Antibody Fv replacements against a DUF4789 domain-containing protein

Target, a DUF4789 domain-containing protein: MANKQNRQPVYIPSICPENELLYPGDQADDWICDCRPGHLYHPTTDKCWPAYREGPCGSGQYIVLPDNSSVPVCVRNPCLVEGFVVWNGKCEVLGNSCGEKFPISLLSIDAVTLKVACVRLDEVESRFSLNVQSTCLAGSKRNIKSKC

Starting Fv, numbered sequentially along each chain: VH: EVQLVESGPALVKPTQTLTLTCSFSGFSLSTSDFVVSWIRQPPGKALEWLALIDQVLETLYITYSSSLKTRLTISKDTSKSQVVLTMTNMDPVDTATYYCAREYVDYDTGDRALDLWGRGTLVTVSS VL: QPVLTQPPSASGTPGQRVTISCSGSSSNLERTTVSWYQQVPGTAPKLLIYGNSKRPSGVPDRFSGSKSATSASLAISGLQSEDEADYYCAAALVGGDVFWVFGGGTKLTVL

Predicted structure:
Amino acid sequence: MANKQNRQPVYIPSICPENELLYPGDQADDWICDCRPGHLYHPTTDKCWPAYREGPCGSGQYIVLPDNSSVPVCVRNPCLVEGFVVWNGKCEVLGNSCGEKFPISLLSIDAVTLKVACVRLDEVESRFSLNVQSTCLAGSKRNIKSKC
Amino acid sequence: EVQLVESGPALVKPTQTLTLTCSFSGFSLSTSDFVVSWIRQPPGKALEWLALIDQVLETLYITYSSSLKTRLTISKDTSKSQVVLTMTNMDPVDTATYYCAREYVDYDTGDRALDLWGRGTLVTVSS
Amino acid sequence: QPVLTQPPSASGTPGQRVTISCSGSSSNLERTTVSWYQQVPGTAPKLLIYGNSKRPSGVPDRFSGSKSATSASLAISGLQSEDEADYYCAAALVGGDVFWVFGGGTKLTVL
């Protein structure tokens, strides 16, 4: 508990699986692997997958976190095409610019809500959003495995 | 077994609003994902797609034919297991058989098709 | 609005093979799959082919489909008198919204 606030999540390729980062654990020098921001732990494949992308799902589907659930599901993509999501009633491509031209925002996945949002470019991999992981975020590996 | 049945008035006067319902049996609109379209066919003419309603989890996604967008409204009535189409300002050229159809999605390939159609309901628009 | 173009009519004699074309632009057809519908006069359309070439259960194997970048084709081999009907191609497209487009239909006559 005492060390979490002073340490930052890190990417170390050989330590954590793909799409995971090394987060501070509850004890001094304790580190745990969990999903990157905007990613969801899928128990069946034991992997983290980016939200609103095909990932472990079949064609025409993408992985999402339902409201009031901690476990993601595969659902039909209403836009048909991989990489498209509904934004403001239209099918838009994830990664497109949105909102104000300065500072630049991209259509991405909110690190806290795990929903499609217009996210400032400097916040896309925000370390501040990663610190919310100490709250046992729904859709995380820790939450789904009951290790919070 | 899943069935769709269209219902609505057989005769509508010009300028009136048409309301059609597509009733489902053997399928739950409250918890099931679905896609339903409305299609019309004037006598002796081609099929014309009008609108769709796509439910994914609890979220509805709605699309209208661009040429008729200002006249159409599609909605769901979960308590009655119905999809409802409203078309304003009817004109004799809108005389047609109106169909509702359910979309099948092949989740292995993403292929889409209208696999289940209602029998259709003829709507005549005349004075 | 995208357009799918079909010949207005086609004909054949029993036992023959008949093809019905469905043409669009490469931007319309290249990233989507085509479905085909049979409509016997006085009835609702019935799904015949989906995913360019797949048959639903209950559709005879004498019906087949194919697709290129700009066109799709429905083939009926061993033509039978009950195949006399209207045939429509269709696709679900993305252009800001998701929508369906039907071809103009082909009236098949069995001579």

All structures and effects on binding described here are computed predictions, not laboratory measurements.

The heavy-chain V56T/Y61K mutant is expected to be a much weaker binder than the starting design. In the starting pose, heavy-chain V56 rests against target V75 and R76, and heavy-chain Y61 covers target P78 and V86. The mutant cannot be placed reliably on the target. Polar and charged side chains probably suit these CDR-H2 sites poorly, although neither replacement can be singled out. The starting design remains the current lead.

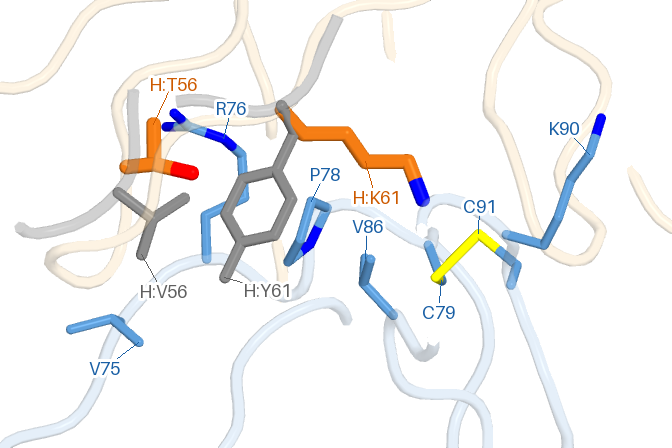
Heavy-chain V56T/Y61K laid onto the starting pose near target V75, R76, P78 and V86, with old side chains gray, new ones orange and target residues blue. Dashes in these pictures mark polar contacts in a single prediction; the text counts only contacts that most of the models share.

Heavy-chain R112N, in CDR-H3, is expected to bind about as well as the current lead. The arginine lies against target L80, which the shorter asparagine only grazes. Backbone hydrogen bonds from heavy-chain F34 to target R76 and from heavy-chain Y107 to target S59 disappear, while light-chain V94 gains contact with target V81. These shifts may offset one another, and the replacement is not kept.

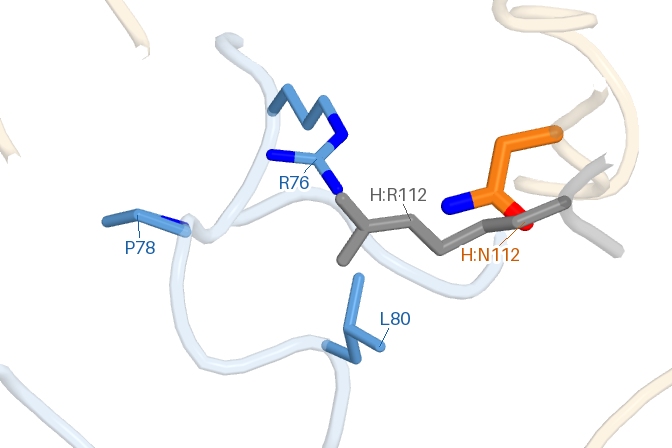
Heavy-chain R112N with target R76, P78 and L80.

With light-chain A92E, in CDR-L3, the Fv is expected to be a stronger binder. Alanine hardly reaches target L80, whereas glutamate lies against it, presumably using its methylene groups. CDR-H2 also gains contacts: heavy-chain D54 meets target P78, heavy-chain T59 meets target V86, and heavy-chain E58 forms a salt bridge with target K115. These gains appear to outweigh the loss of backbone hydrogen bonds to target S59 and C91. This mutant becomes the current lead.

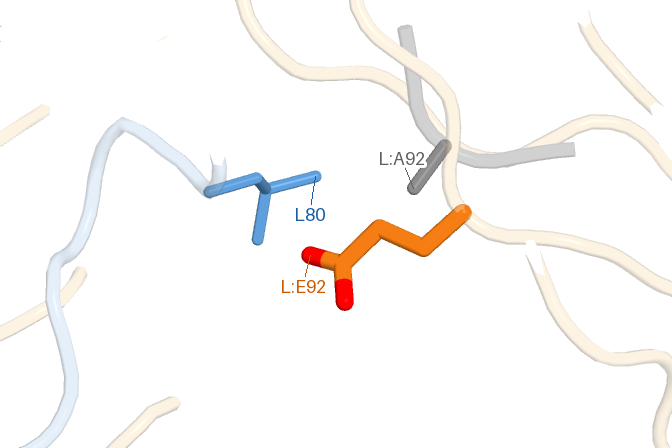
Light-chain A92E beside target L80.

Heavy-chain Y61I/R112T is expected to give a much weaker binder. In the current lead, heavy-chain Y61 spans target P78, V86, K90 and C91, while heavy-chain R112 contacts target L80 and hydrogen-bonds to the backbone of target G60 and N77. Isoleucine reaches only target P78 and V86, and threonine loses the hydrogen bonds and just brushes target L80. Either shortened side chain could be responsible, and neither is kept.

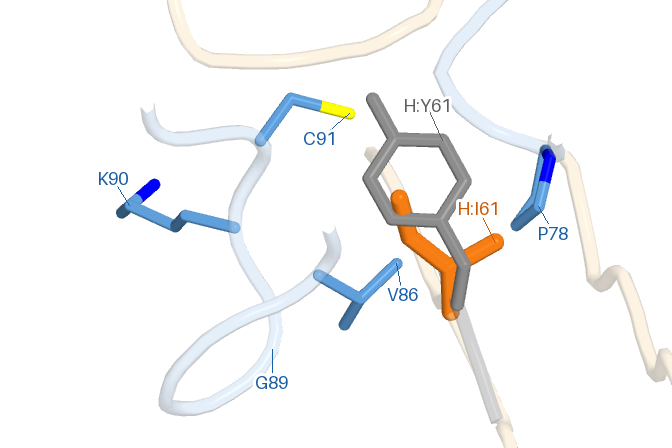
Heavy-chain Y61I with target P78, V86, K90 and C91.

A weaker binder is expected from light-chain V94I/V98I, in CDR-L3. Light-chain residue 94 keeps target L80 but trades target V81 for C79 and C91, while light-chain residue 98 keeps target C79 but trades target L80 for P78 and C91. Heavy-chain D54 and V56 lose target P78, and heavy-chain T59 loses target V86. Even a little extra bulk here may shift how CDR-H2 sits. The valines stay.

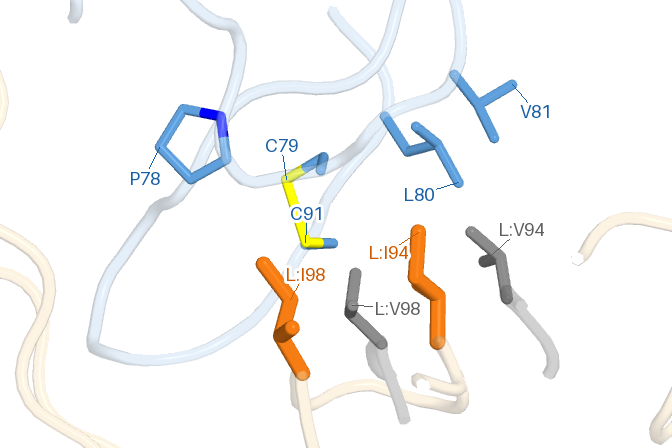
Light-chain V94I/V98I among target P78, C79, L80, V81 and C91.

The heavy-chain Y61N/R112G mutant is expected to be a far weaker binder and is set aside. No dependable pose emerges, so only the old contacts offer clues. Asparagine lacks the broad ring that covers target P78, V86, K90 and C91, and glycine has no side chain to reach the backbone of target G60 and N77. Both losses plausibly contribute.

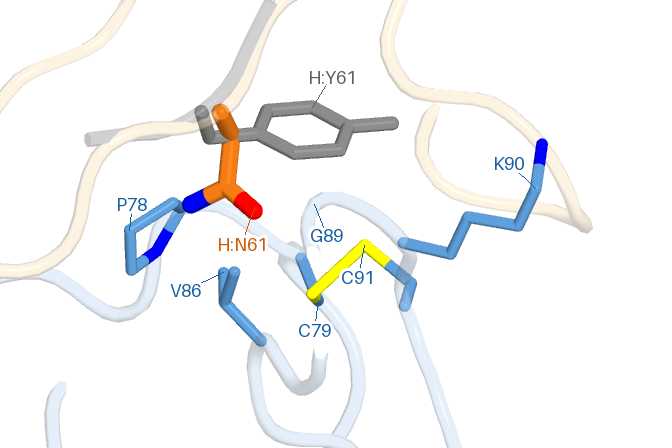
Heavy-chain Y61N laid onto the current lead's pose, near target P78, V86, K90 and C91.

Heavy-chain R112L is expected to make the Fv a much weaker binder. Its position on the target is uncertain, but a leucine side chain cannot donate arginine's hydrogen bonds to the backbone of target G60 and N77. Since asparagine is tolerated in the starting design, the site may favor a polar residue, or arginine may matter more once light-chain A92E is present. The current lead keeps its arginine.

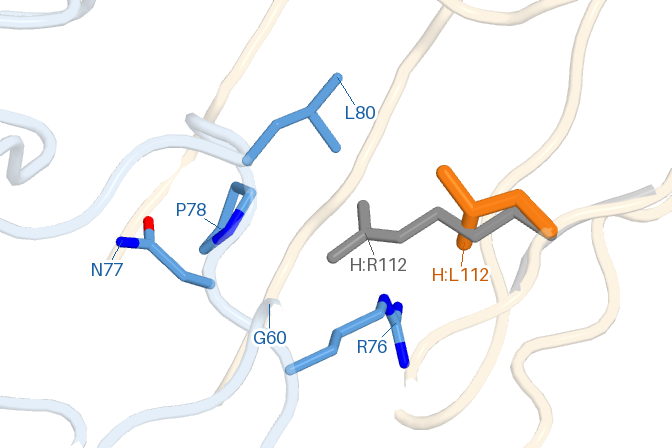
Heavy-chain R112L superimposed on the current lead's pose, with target G60, R76, N77 and L80.

For heavy-chain Y61R/Y107R, the expectation is a weaker binder. Heavy-chain R61 hydrogen-bonds to the backbone of target P78 and still meets target V86, but gives up target K90 and C91. In CDR-H3, heavy-chain R107 retains the backbone hydrogen bond to target Q61 while losing tyrosine's packing there and its contacts with target R76. Lost ring surface and added positive charge near basic target residues are both possible causes. The pair is dropped.

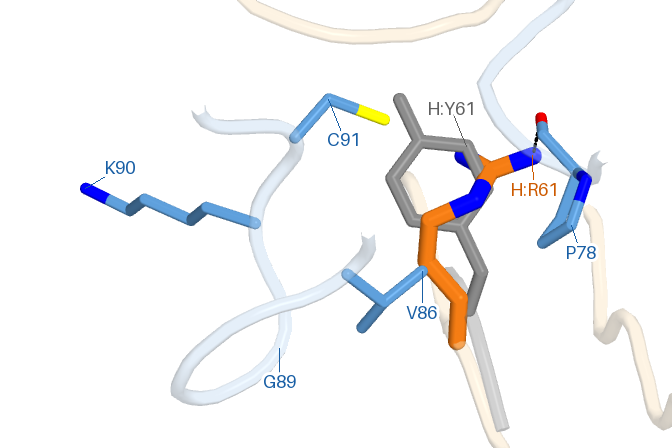
Heavy-chain Y61R with target P78, V86, K90 and C91.

Carrying heavy-chain V56Y, the Fv is expected to be a far weaker binder, so the current lead stands. Valine fits against target V75, R76 and P78, whereas the tyrosine mutant yields no trustworthy pose. The ring is probably too large for this site. Together with the earlier pair containing threonine here, this suggests a preference for a compact hydrophobic side chain.

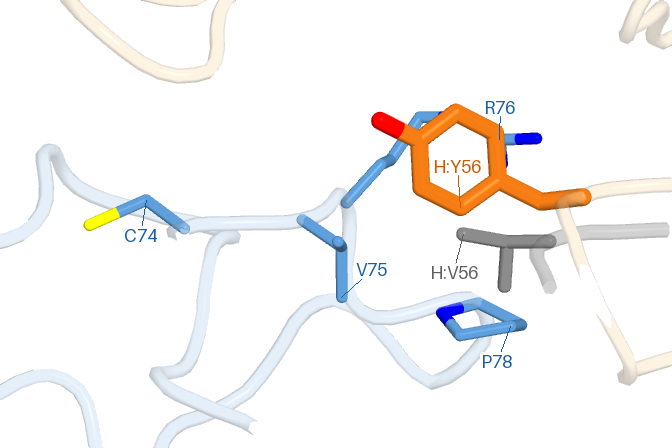
Heavy-chain V56Y laid onto the current lead's pose beside target V75, R76 and P78.

Light-chain L93G, in CDR-L3, is expected to be a much weaker binder and is not adopted. The leucine only skims target L80 and glycine makes no lasting contact, so direct interactions hardly explain the size of the effect. Heavy-chain V35, D54 and T59 lose their packing against target R76, P78 and V86, respectively. The leucine may support a loop shape that flexible glycine cannot hold.

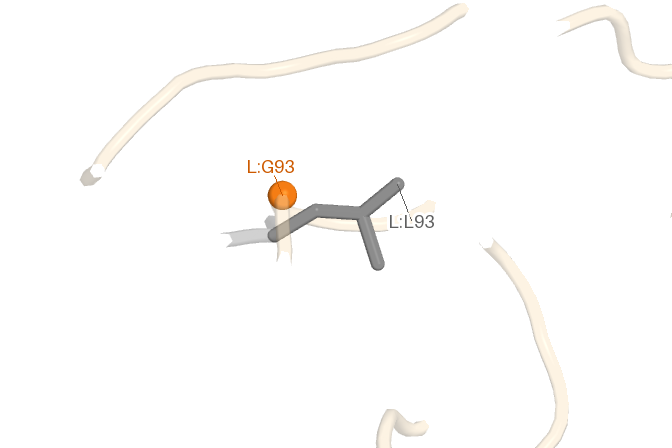
Light-chain L93G, with the old binder laid onto the new pose and no target residue close enough to draw.

Heavy-chain Y107M combined with light-chain V98Q is expected to yield a weaker binder. Methionine preserves the contacts with target Q61 but not those with target R76. Glutamine only brushes target P78 and C79, where valine sits firmly against target C79 and L80, and the salt bridge from heavy-chain E58 to target K115 is lost. A polar amide may suit this hydrophobic patch poorly, though its effect is not isolated. Neither replacement is carried forward.

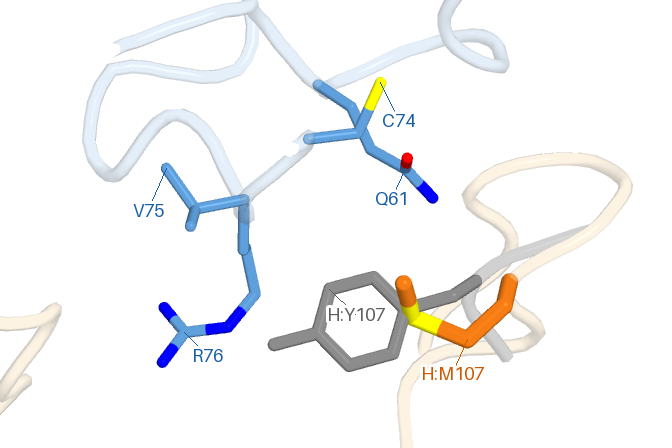
Heavy-chain Y107M with target Q61, V75 and R76.

The heavy-chain D54Y mutant is expected to be a weaker binder than the current lead. Tyrosine at this CDR-H2 position lies against target R76 and P78 but cannot form aspartate's salt bridge to that arginine. The backbone hydrogen bonds from heavy-chain F34 and Q55 to target R76 also go. Packing seems an inadequate substitute for the charge pair, and the aspartate stays.

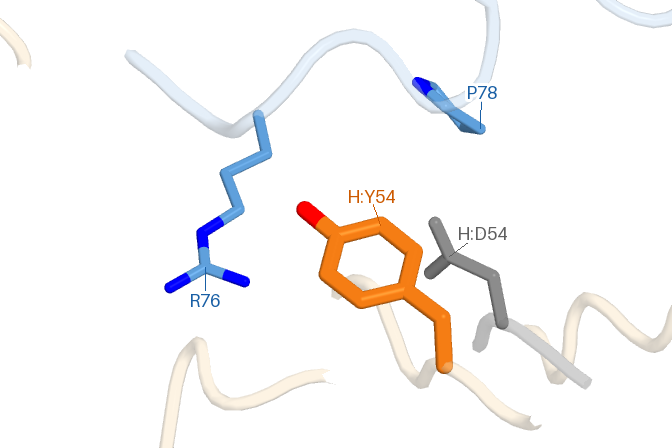
Heavy-chain D54Y beside target R76 and P78.

From heavy-chain V35G, in CDR-H1, a much weaker binder is expected. Valine leans on target R76, which glycine scarcely reaches. Heavy-chain D54 and T59 also lose target P78 and V86, and heavy-chain E58 loses its salt bridge to target K115. This spread of changes suggests that the valine helps position neighboring CDR-H2. The current lead is unchanged.

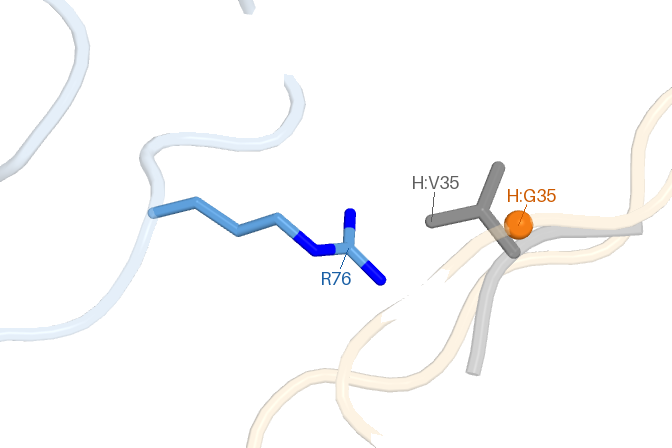
Heavy-chain V35G next to target R76.

Heavy-chain F34I/D54R is expected to be a far weaker binder and is discarded. The mutant has no reliable pose. In the current lead, both residues engage target R76, heavy-chain F34 through its backbone and heavy-chain D54 through a salt bridge. Placing arginine opposite arginine probably causes repulsion, although removing the CDR-H1 ring may also contribute.

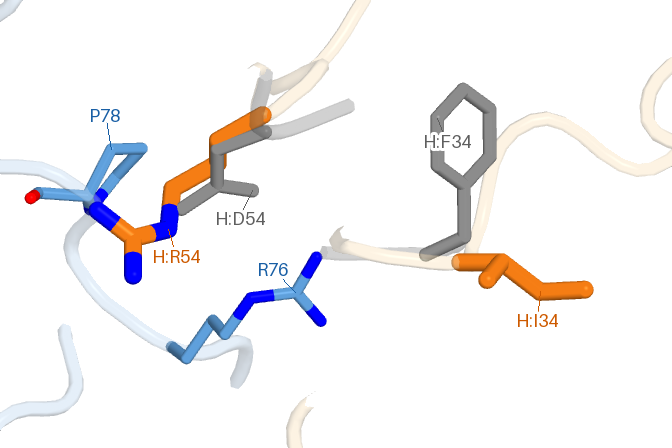
Heavy-chain F34I/D54R overlaid on the current lead's pose, with target R76 and P78.

Heavy-chain T59V/Y107E is expected to be a stronger binder and becomes the current lead. Valine keeps threonine's contact with target V86, offering a methyl group in place of a hydroxyl. Glutamate retains only the backbone hydrogen bond to target Q61, so tyrosine's other contacts with target Q61 and R76 appear dispensable here. No new contact explains the gain. A better hydrophobic match to target V86, negative charge near target R76, or both may help.

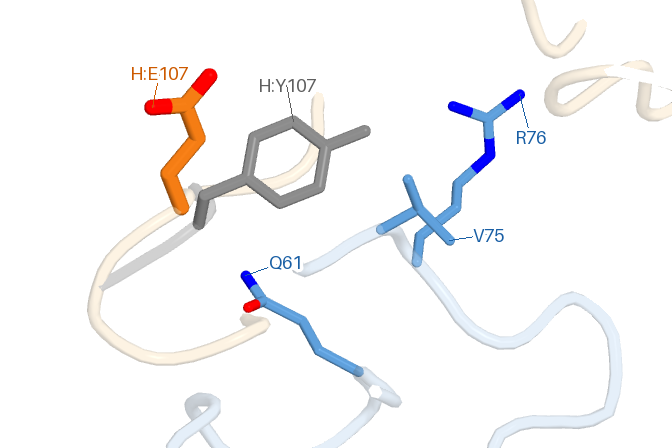
Heavy-chain Y107E with target Q61, V75 and R76.

With heavy-chain G110L and light-chain E92L together, a stronger binder is expected, and both are kept. In CDR-H3, glycine only grazes target S59, whereas leucine settles against target G60. Light-chain L92 touches target L80 more lightly than glutamate does. Heavy-chain F34 and V35 lose their contacts with target R76, heavy-chain D54 loses target P78, and heavy-chain R112 approaches the like-charged target R76. The new packing may help, but these mixed changes do not clearly explain the gain or assign it to either replacement.

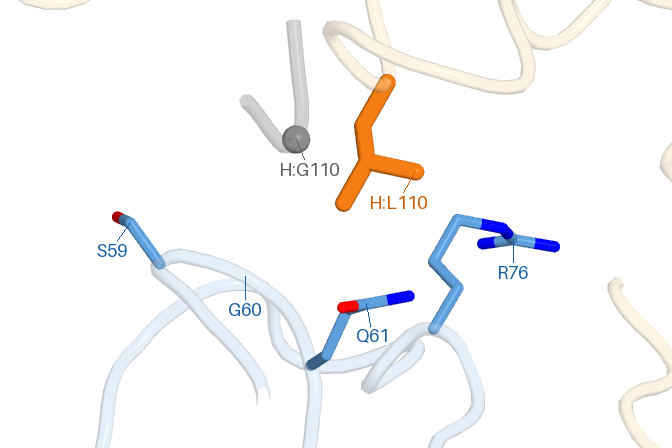
Heavy-chain G110L with target S59, G60, Q61 and R76.

The best design overall carries heavy-chain T59V/Y107E/G110L and light-chain A92L. Its interface is predicted with confidence, and it is expected to be a much stronger binder than the starting Fv.

Final sequence: VH: EVQLVESGPALVKPTQTLTLTCSFSGFSLSTSDFVVSWIRQPPGKALEWLALIDQVLEVLYITYSSSLKTRLTISKDTSKSQVVLTMTNMDPVDTATYYCAREYVDEDTLDRALDLWGRGTLVTVSS VL: QPVLTQPPSASGTPGQRVTISCSGSSSNLERTTVSWYQQVPGTAPKLLIYGNSKRPSGVPDRFSGSKSATSASLAISGLQSEDEADYYCAALLVGGDVFWVFGGGTKLTVL

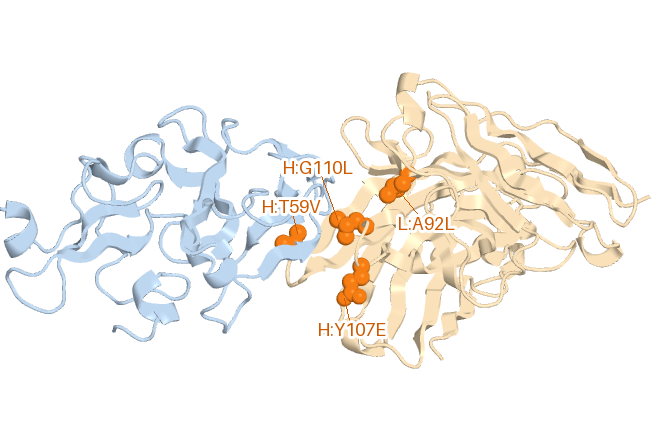
The whole final complex, with the target pale blue, the binder pale orange and side chains that differ from the start as orange spheres.

The predictions favor a binder that pairs a negative charge with target R76 and covers the hydrophobic surface around it. CDR-H2 carries much of this interface. Acidic heavy-chain D54 and E58 pair with target R76 and K115. Compact, nonpolar heavy-chain V56 meets target V75 and P78, heavy-chain L57 meets target P66 and V75, and heavy-chain V59 meets target V86. The ring of heavy-chain Y61 spans target P78, V86, K90 and C91, and every mutant lacking it is expected to be a weaker binder, though each also carries another replacement.

Elsewhere, the predictions favor small hydrophobic light-chain V94 and V98 over target C79 and L80. Heavy-chain L110, against target G60, is favored together with light-chain L92, as is heavy-chain E107 together with heavy-chain V59. The predictions argue against removing or reversing the charge of heavy-chain D54, putting a large ring at heavy-chain 56 or leucine at heavy-chain 112, and enlarging both light-chain valines. They also disfavor glycine at heavy-chain 35 or light-chain 93, where side chains with little direct contact in the final complex may hold the binding loops in place.